The target is an SGNH hydrolase-type esterase domain-containing protein from Pseudomonas, and the sequence used may be just one domain of it.

Target sequence: MKKFLLFILALASTTAFADVQHTRCIIAGDSIQTYVYAKGRAGDASKLTASLIPTMTNVSIANMSGGGQRMASGGTPGWGLVENLQALWYVTGSKQPDCMIITLGTNDWGSPEIGLKEYADSYKKVIDYSKDKGVTVVCVLPTWNKEEKVLKPHADGEWTIQQFRDEASKVCGDEGLKIFDPTKIGLKPSDFPDGLHMGAHGHQIFAKAFVKQMQEWKIFPSKA

The starting design is a minibinder of 64 residues with three helices: MKKELFKILDEVFELAYKYFKENGLDTTKLEVYYNNVKDDPEASEYQIKYNIAILAFKLLKAME

Predicted complex (target, then binder):
Amino acid sequence: MKKFLLFILALASTTAFADVQHTRCIIAGDSIQTYVYAKGRAGDASKLTASLIPTMTNVSIANMSGGGQRMASGGTPGWGLVENLQALWYVTGSKQPDCMIITLGTNDWGSPEIGLKEYADSYKKVIDYSKDKGVTVVCVLPTWNKEEKVLKPHADGEWTIQQFRDEASKVCGDEGLKIFDPTKIGLKPSDFPDGLHMGAHGHQIFAKAFVKQMQEWKIFPSKA
Amino acid sequence: MKKELFKILDEVFELAYKYFKENGLDTTKLEVYYNNVKDDPEASEYQIKYNIAILAFKLLKAME
């Protein structure tokens, strides 16, 4: 059994990244990074932010996002990045990525048992682990639209999404990291057709703004 | 290659699920990790690989 699982892990770790001279980054996010919402169904994955970035830059993206992924791992049967860091890094293979883009907190906010302290502590553990690997870390604050539910506590929770955004900003700022705020890039309520997930236009706005900022920070190379 | 990755995902899930059931362990998180990508026709190869690795590490740790 253990030899078979080690073989399976070896197969999962094989990757066809672009040429090693290209900048290579991980996106560690949730359904907002895996889902292109279209009326009545999930849309075309080629329109995701993670799919758009390589079309606009010489940057390769390993999208390590998944529906319902949180920062923290406690409580309700769900999953947090903090408990799966070993699996995540194993899949990156023998070479470290140049950067890790963290975009988590919406599902922490959606989990009443996850408070700001556990979110912050988990976020710091993820940052520390990634820095020990020698990887540049970029923090993306939880996205929001201007609908009422974004500004209110979850029905069973104590905290607002804005409090989670502020906590992420504090943790990342205390670590001296670059912070990208998606609420300042011109997304509109119509870019969140279900009130949570972006449609194709939202992903395009997000990708364009994010690429520009990452190039200004010199984390992504300037135009090829 | 996606078909092959989904086949590996099925095999790892079945092994982990069987082991957890036989040892009285809660299978709920295994089912979440499996269905997250199995039910997503747009899942990327990286997403499938990530969930395969999660399931495999969960099983390996349970066997310790």
């Amino acid at each position: 059994m253990k030899k078979f699982l080690l073989f399976i892990l070896a197969l999962a770790s094989t990757t066809a990244f672009a040429d090693v001279q290209h900048t290579r980054c991980i996106i560690a996010g949730d359904s907002i990074q895996t889902y292109v919402y279209a009326k009545g169904r999930a849309g075309d994955a080629s329109k995701l932010t993670a799919s758009l970035i390589p079309t606009m830059t010489n940057v390769s993206i390993a999208n390590m996002s998944g529906g319902g992924q949180r920062m923290a791992s406690g409580g309700t049967p769900g999953w947090g990045l903090v408990e799966n860091l070993q699996a995540l890094w194993y899949v990156t293979g023998s070479k470290q990525p140049d950067c890790m883009i963290i975009t988590l907190g919406t599902n922490d906010w959606g989990s009443p048992e996850i408070g700001l302290k556990e979110y912050a502590d988990s976020y710091k553990k993820v940052i520390d682990y990634s820095k020990d690997k020698g990887v540049t870390v970029v923090c993306v604050l939880p996205t929001w639209n201007k609908e009422e539910k974004v500004l209110k506590p979850h029905a069973d929770g104590e905290w607002t999404i804005q409090q989670f955004r502020d906590e992420a900003s504090k943790v990342c700022g205390d670590e001296g990291l670059k912070i990208f705020d998606p609420t300042k890039i011109g997304l509109k309520p119509s870019d969140f057709p279900d009130g949570l997930h972006m449609g194709a236009h939202g992903h395009q706005i997000f990708a364009k703004a994010f690429v520009k900022q990452m190039q200004e920070w010199k984390i992504f190379p300037s135009k090829a | 290659m996606k078909k092959e990755l989904f086949k590996i995902l099925d095999e790892v899930f079945e092994l982990a699920y069987k082991y957890f059931k036989e040892n009285g362990l809660d299978t709920t998180k295994l089912e979440v990790y499996y269905n997250n990508v199995k039910d997503d026709p747009e899942a990327s190869e990286y997403q499938i690989k990530y969930n395969i690795a999660i399931l495999a590490f969960k099983l390996l740790k349970a066997m310790e």

The site takes in the target's hydrophobic N-terminal helix, a strand around A62, glycine-rich loops leading to W79, and a helical stretch from E83 to V91. All structures here are computed, and whether binding rises or falls is a prediction that no measurement has confirmed. Edits always refer to the binder, and each variant is built on the running best and compared with it.

What does E42→Q + Y50→F do to the starting design? The variant comes out about level in the prediction, so the start remains the running best. In the binder's third helix, F50 keeps the tyrosine's contacts with target M64, N84, A87 and L88 but loses its hydrogen bond to Q69. Loop residue 42 swaps a backbone hydrogen bond with target A45 for one with G43. The hydroxyl at 50 may be dispensable, though the edits could also offset each other.

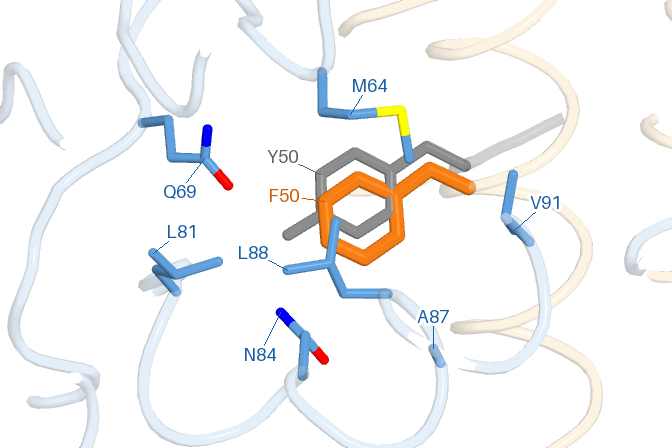
Y50→F among target M64, Q69, N84, A87 and L88, with the old side chain gray, the new one orange and target residues blue. These views use one predicted model apiece and draw its polar contacts as dashes; the text goes by what most predictions agree on, which may be fewer bonds.

How does E42→D + L59→A fare? It underperforms by a wide margin in silico. The shorter D42 loses the hydrogen bond to target A45, while A59, in the third helix, gives up target M1 and only grazes L5. Binder K29 and Y33 also lose their polar links to target E83. Both side chains may simply be too short for their partners.

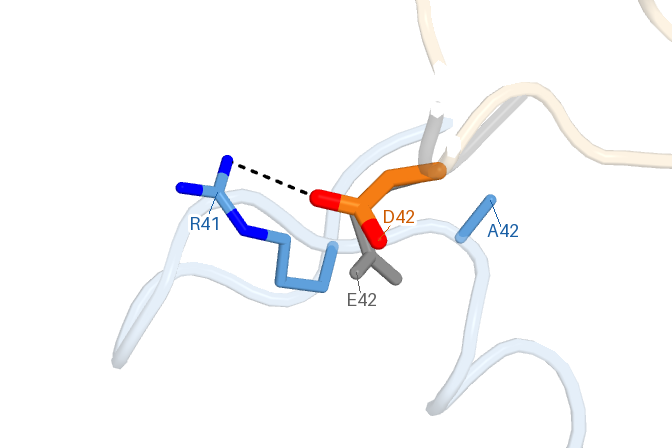
E42→D near target R41 and A42, with the old binder laid onto the new pose.

What about I54→L + L60→D, both in the third helix? This variant comes out behind in the prediction. L54 meets the same target residues as the isoleucine, W79, N84 and A87, whereas D60 loses the leucine's hold on target K2 and L5. Binder I8 and V12 also leave target I8. A carboxylate beside this greasy helix is the likelier cause, though it is not tested alone.

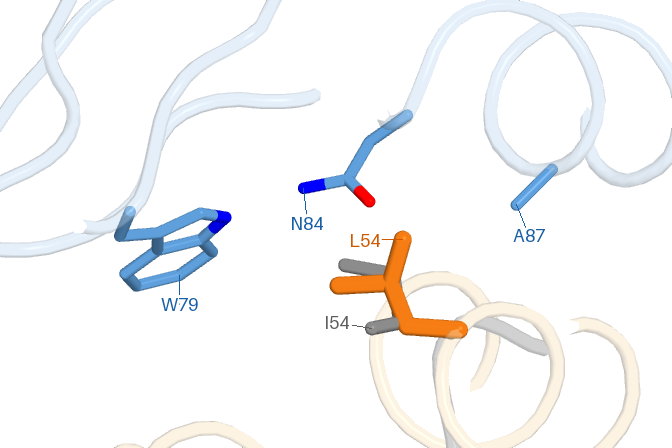
I54→L beside target W79, N84 and A87.

Next is S44→L + Y46→F: what follows? The variant falls far behind in the prediction, with no reliable placement on the target. In the running best, loop residue S44 only brushes target N63, and Y46, early in the third helix, rests on A62 and M64. Those old contacts do not explain so large a loss.

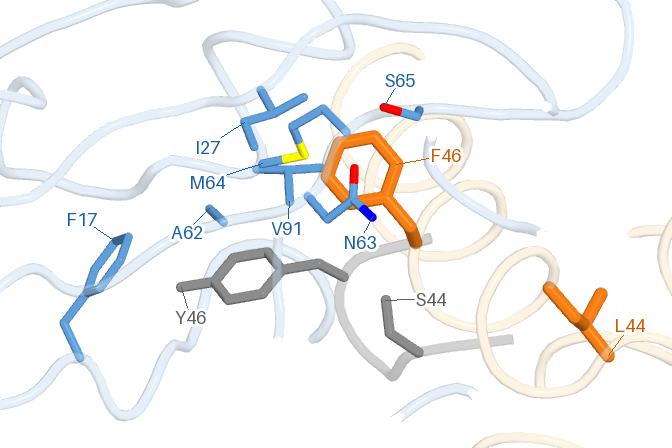
S44→L + Y46→F near target A62, N63 and M64, with the variant laid onto the earlier design's pose.

Where does F57→T + K58→Q lead? It underperforms heavily in silico, and its position on the target is uncertain. In the third helix, F57 bridges target L9, Q86, A87 and Y90, and K58 forms a salt bridge with target E83. Threonine cannot cover the same surface and glutamine has no charge, so either loss could be responsible.

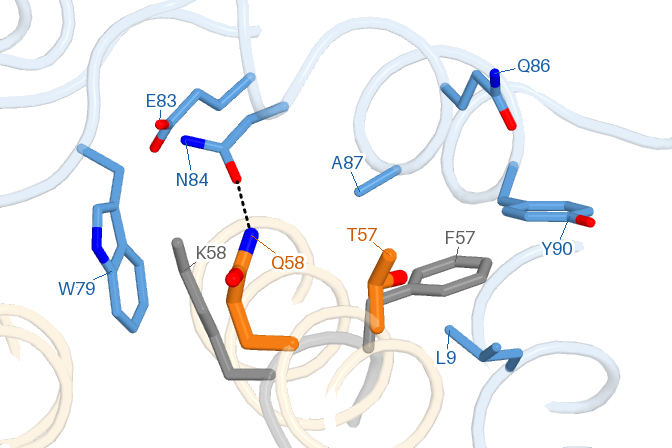
F57→T + K58→Q with target L9, E83, Q86, A87 and Y90.

What happens with E42→Q + K49→R? This variant outperforms in silico and becomes the running best. In the third helix, R49 keeps the lysine's contacts with target A12 and V91 and adds hydrogen bonds to the backbone of L11, A12 and S13. Arginine's several donors suit the exposed carbonyls at a helix end. Q42 retains the bond to target A45 and also reaches V36, Y37 and D44. Since E42→Q earlier appeared in a level variant, arginine may matter more, but neither edit is isolated.

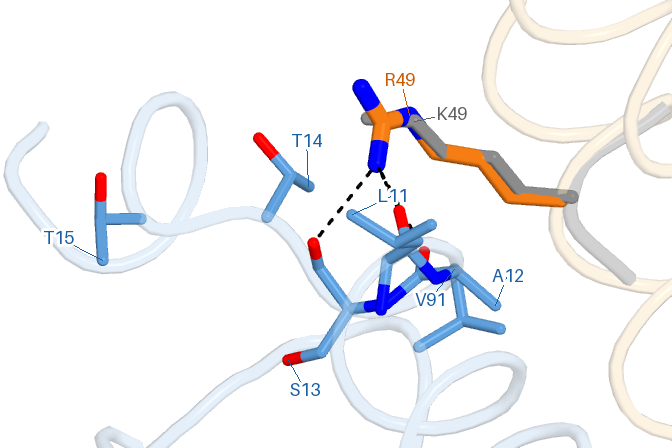
K49→R beside target L11, A12, S13, T14 and V91.

With those edits in place, how does I8→V + Y33→F compare? It comes out behind in the prediction. In the first helix, V8 still touches target I8 but no longer reaches L11. In the second, F33 stays against target W79 but cannot hydrogen-bond to E83. Each edit trims a side chain and loses a contact, which plausibly accounts for the decline.

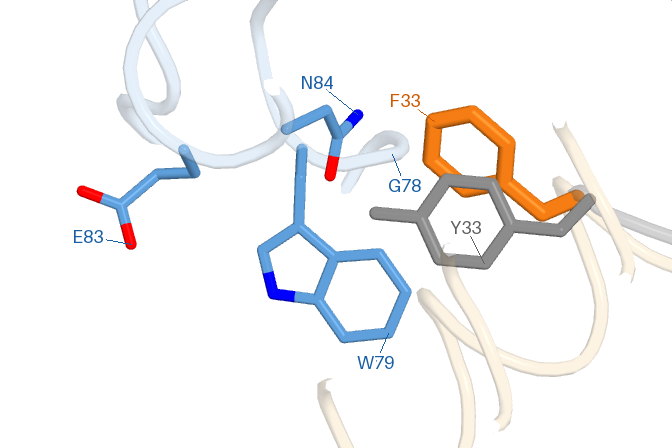
Y33→F among target G78, W79, E83 and N84.

What is the effect of N36→K + Y50→G? The variant underperforms badly in silico. K36, in the second helix, loses the asparagine's hydrogen bond to the backbone of target G67 and hardly meets that loop. G50 removes the ring that lay among target M64, N84, A87 and L88. Glycine probably leaves a cavity there, and it also tends to destabilize helices.

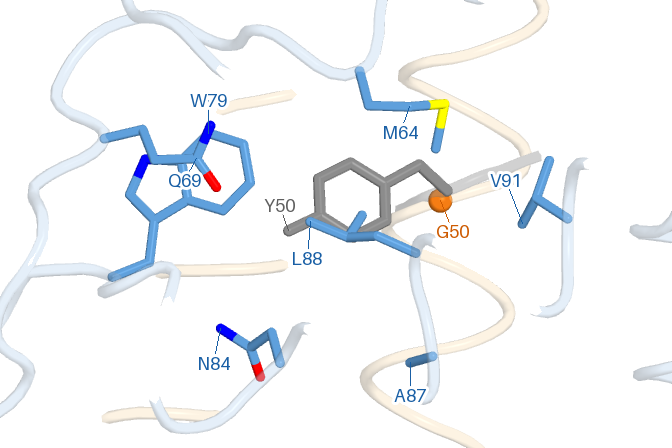
Y50→G among target M64, Q69, N84, A87 and L88.

And Y33→W + Y50→W? The prediction puts this variant far behind. W33 still lies against target W79 but loses the bond to E83. W50 extends to target S65 and L81 while giving up the bond to Q69. Touching more of the target need not mean fitting it better, and the larger rings may be hard to accommodate.

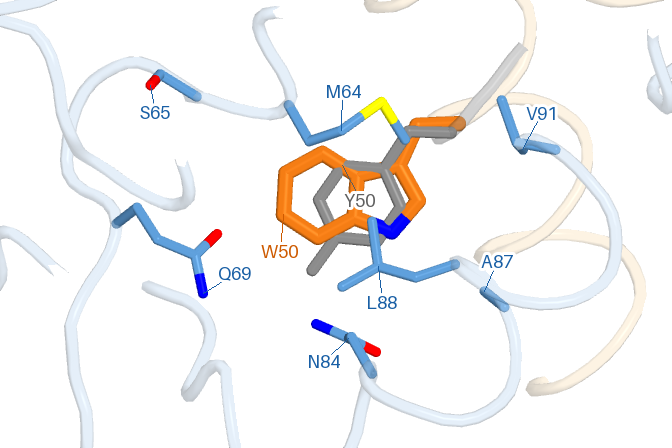
Y50→W among target M64, S65, Q69, N84, A87 and L88.

How about D26→F + L59→Y? It underperforms severely in silico, and no dependable bound arrangement emerges. Loop residue D26 has no lasting target contact in the running best, while L59 sits against target L5. Tyrosine may be too bulky there, or phenylalanine may disturb the binder's loop, but the contacts cannot settle this.

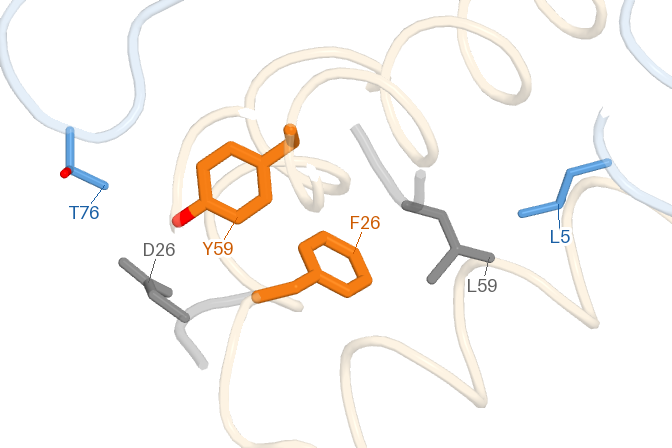
D26→F + L59→Y near target L5 and T76, with the variant laid onto the earlier design's pose.

What comes of Y50→F + N51→I? The variant comes out ahead in the prediction, and both edits join the running best. F50 again keeps the ring's contacts without the bond to target Q69. Its neighbor I51, like the asparagine before it, only skims target W79. Elsewhere, binder Y33 gains a hydrogen bond to target N84, and binder I54 meets A87. A less polar helix face may settle better here, though the edited residues' own contacts explain little.

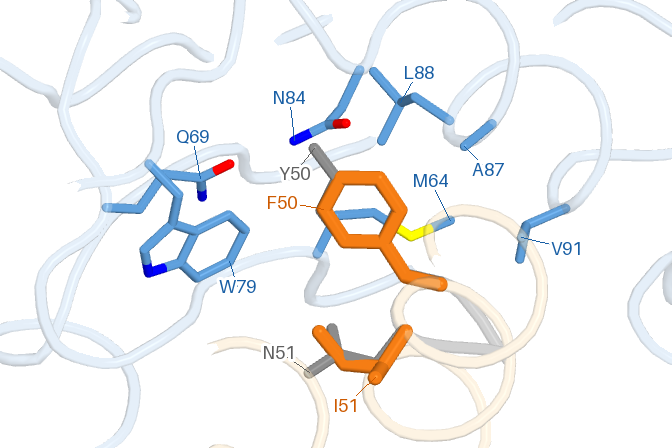
Y50→F + N51→I among target M64, Q69, W79, N84, A87 and L88.

How does Y33→M + Q47→D change things? It comes out well behind in the prediction. M33 touches target W79 but loses the hydrogen bonds to E83 and N84. In the third helix, D47 trades a bond to the backbone of target S65 for bonds to T34 and G67. Binder T28 and V32 also lose target P77 and W79, respectively, suggesting that the second helix is less well seated.

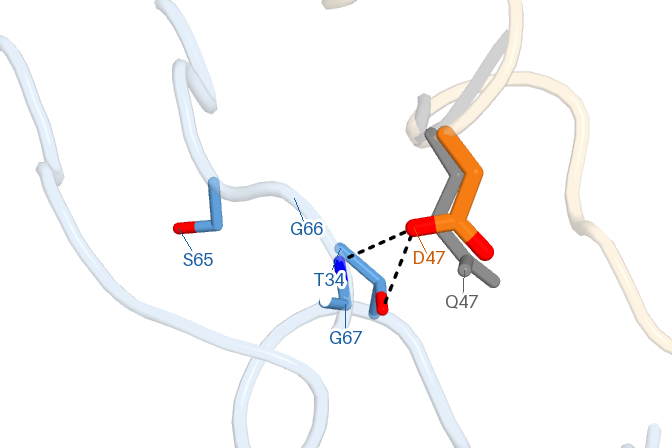
Q47→D near target T34, S65, G66 and G67, with the old binder laid onto the new pose.

What does N36→Q + Q47→S bring? This variant underperforms in silico. Q36 keeps the bond to the backbone of target G67 and touches W79 in place of G66. S47 bonds to the target backbone at N63 as well as S65, while binder Q42 loses contact with target D44. With hydrogen bonds kept or added, the contacts offer no clear reason for the result.

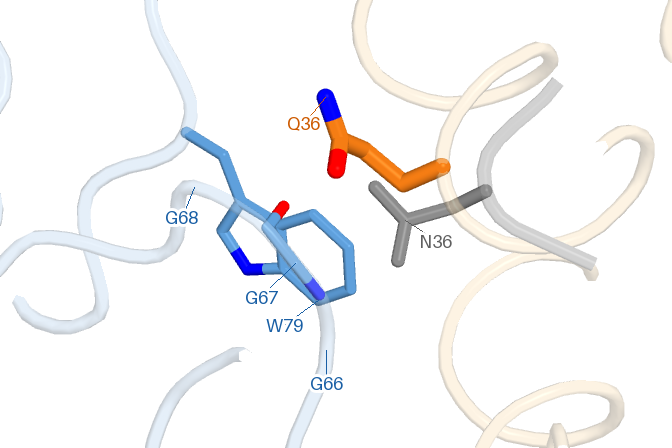
N36→Q beside target G66, G67, G68 and W79.

And if the edits are T28→N + F50→I? The variant lands far behind in the prediction. N28, in the second helix, loses the threonine's contact with target T76 and P77. I50 touches target M64 and V91 but no longer N84, A87 or L88. A branched side chain seems a poor substitute for a flat ring here, although the loss at 28 may contribute.

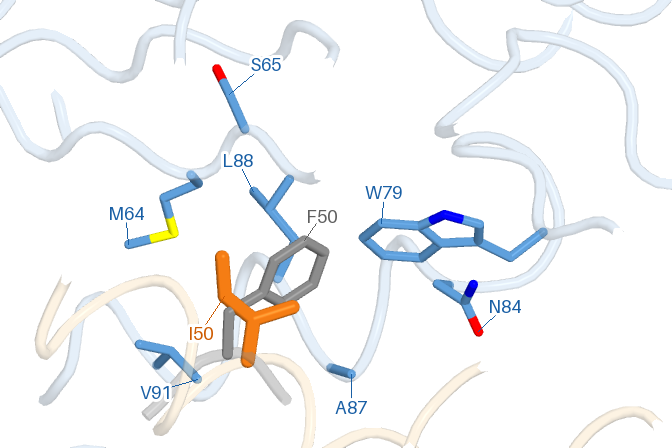
F50→I among target M64, N84, A87, L88 and V91.

How does I8→E + N36→V do? It outperforms in silico and takes over as the running best. V36 gives up the hydrogen bond to target G67 but rests against G66 and W79, where a compact nonpolar group plausibly fits. E8 touches target I8 and L11 as the isoleucine did, presumably through its methylene groups. Binder Y46 also gains a bond to the backbone of target A16. The gain belongs to the pair.

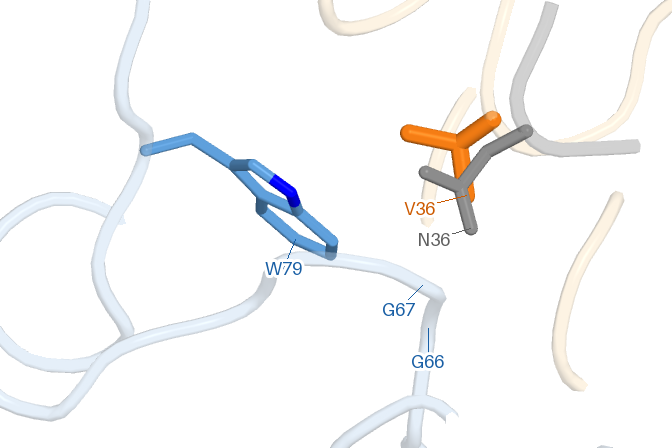
N36→V beside target G66, G67 and W79.

What results from E11→F + A53→L? The variant underperforms sharply in silico. In the first helix, F11 adds target I8 to the glutamate's contact with F4. In the third, A53 touches only target A87, whereas L53 also meets L9, A12, Y90 and V91. Binder R49 and I54 lose target A12 and A87, respectively, so the leucine may be wedging the surfaces apart.

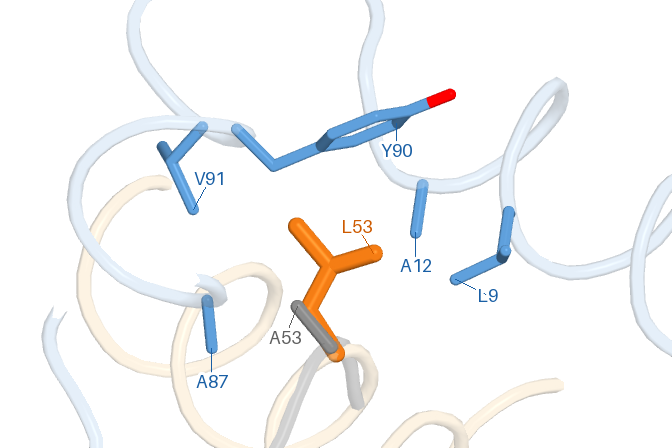
A53→L among target L9, A12, A87, Y90 and V91.

Where does E8→D + Y46→R stand? It comes out behind in the prediction. D8 falls short of target L11, as valine did. R46 preserves the tyrosine's contacts with target A16 and A62 and adds M64, but binder R49 loses target V91. The shorter reach at 8, or two arginines close together, could account for the decline.

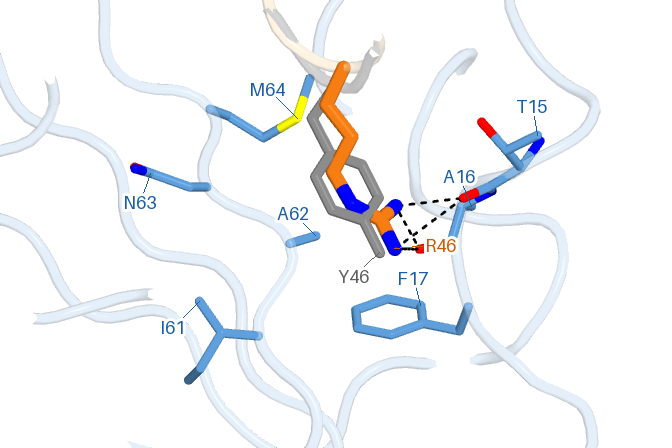
Y46→R near target A16, F17, A62 and M64.

The best design overall carries I8→E + N36→V + E42→Q + K49→R + Y50→F + N51→I. It comes out far ahead of the start in the prediction, with a confidently modelled interface.

Final sequence: MKKELFKELDEVFELAYKYFKENGLDTTKLEVYYNVVKDDPQASEYQIRFIIAILAFKLLKAME

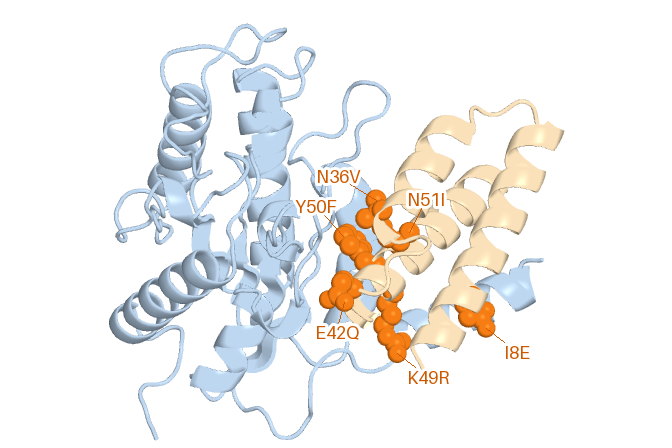
The final complex, with the target pale blue, the binder pale orange and side chains that differ from the start as orange spheres.

The predictions favor a binder whose third helix carries a largely nonpolar face, though paired edits make each single preference an inference. They favor phenylalanine or tyrosine at binder position 50, against target M64, A87 and L88, a small residue at 53, and F57 against target L9 and Y90. Leucines at binder 59 and 60 cover target L5, and position 8 appears to need enough length to reach target L11. Around target W79, the favored binder residues are V32, V36, I51 and I54.

At the edges, the predictions favor specific polar partners: binder Y33 bonding to target E83 and N84, binder K29 and K58 pairing with target E83, binder R49 meeting the target backbone near L11, and binder Q42 bonding to target A45. They argue against glycine, isoleucine or tryptophan at binder 50, added bulk at 53, aspartate at 60, shorter side chains at 8 and 47, and any loss of the hydroxyl at 33. On this target, the modelled designs gain more from side chains of the right size than from simply adding contacts.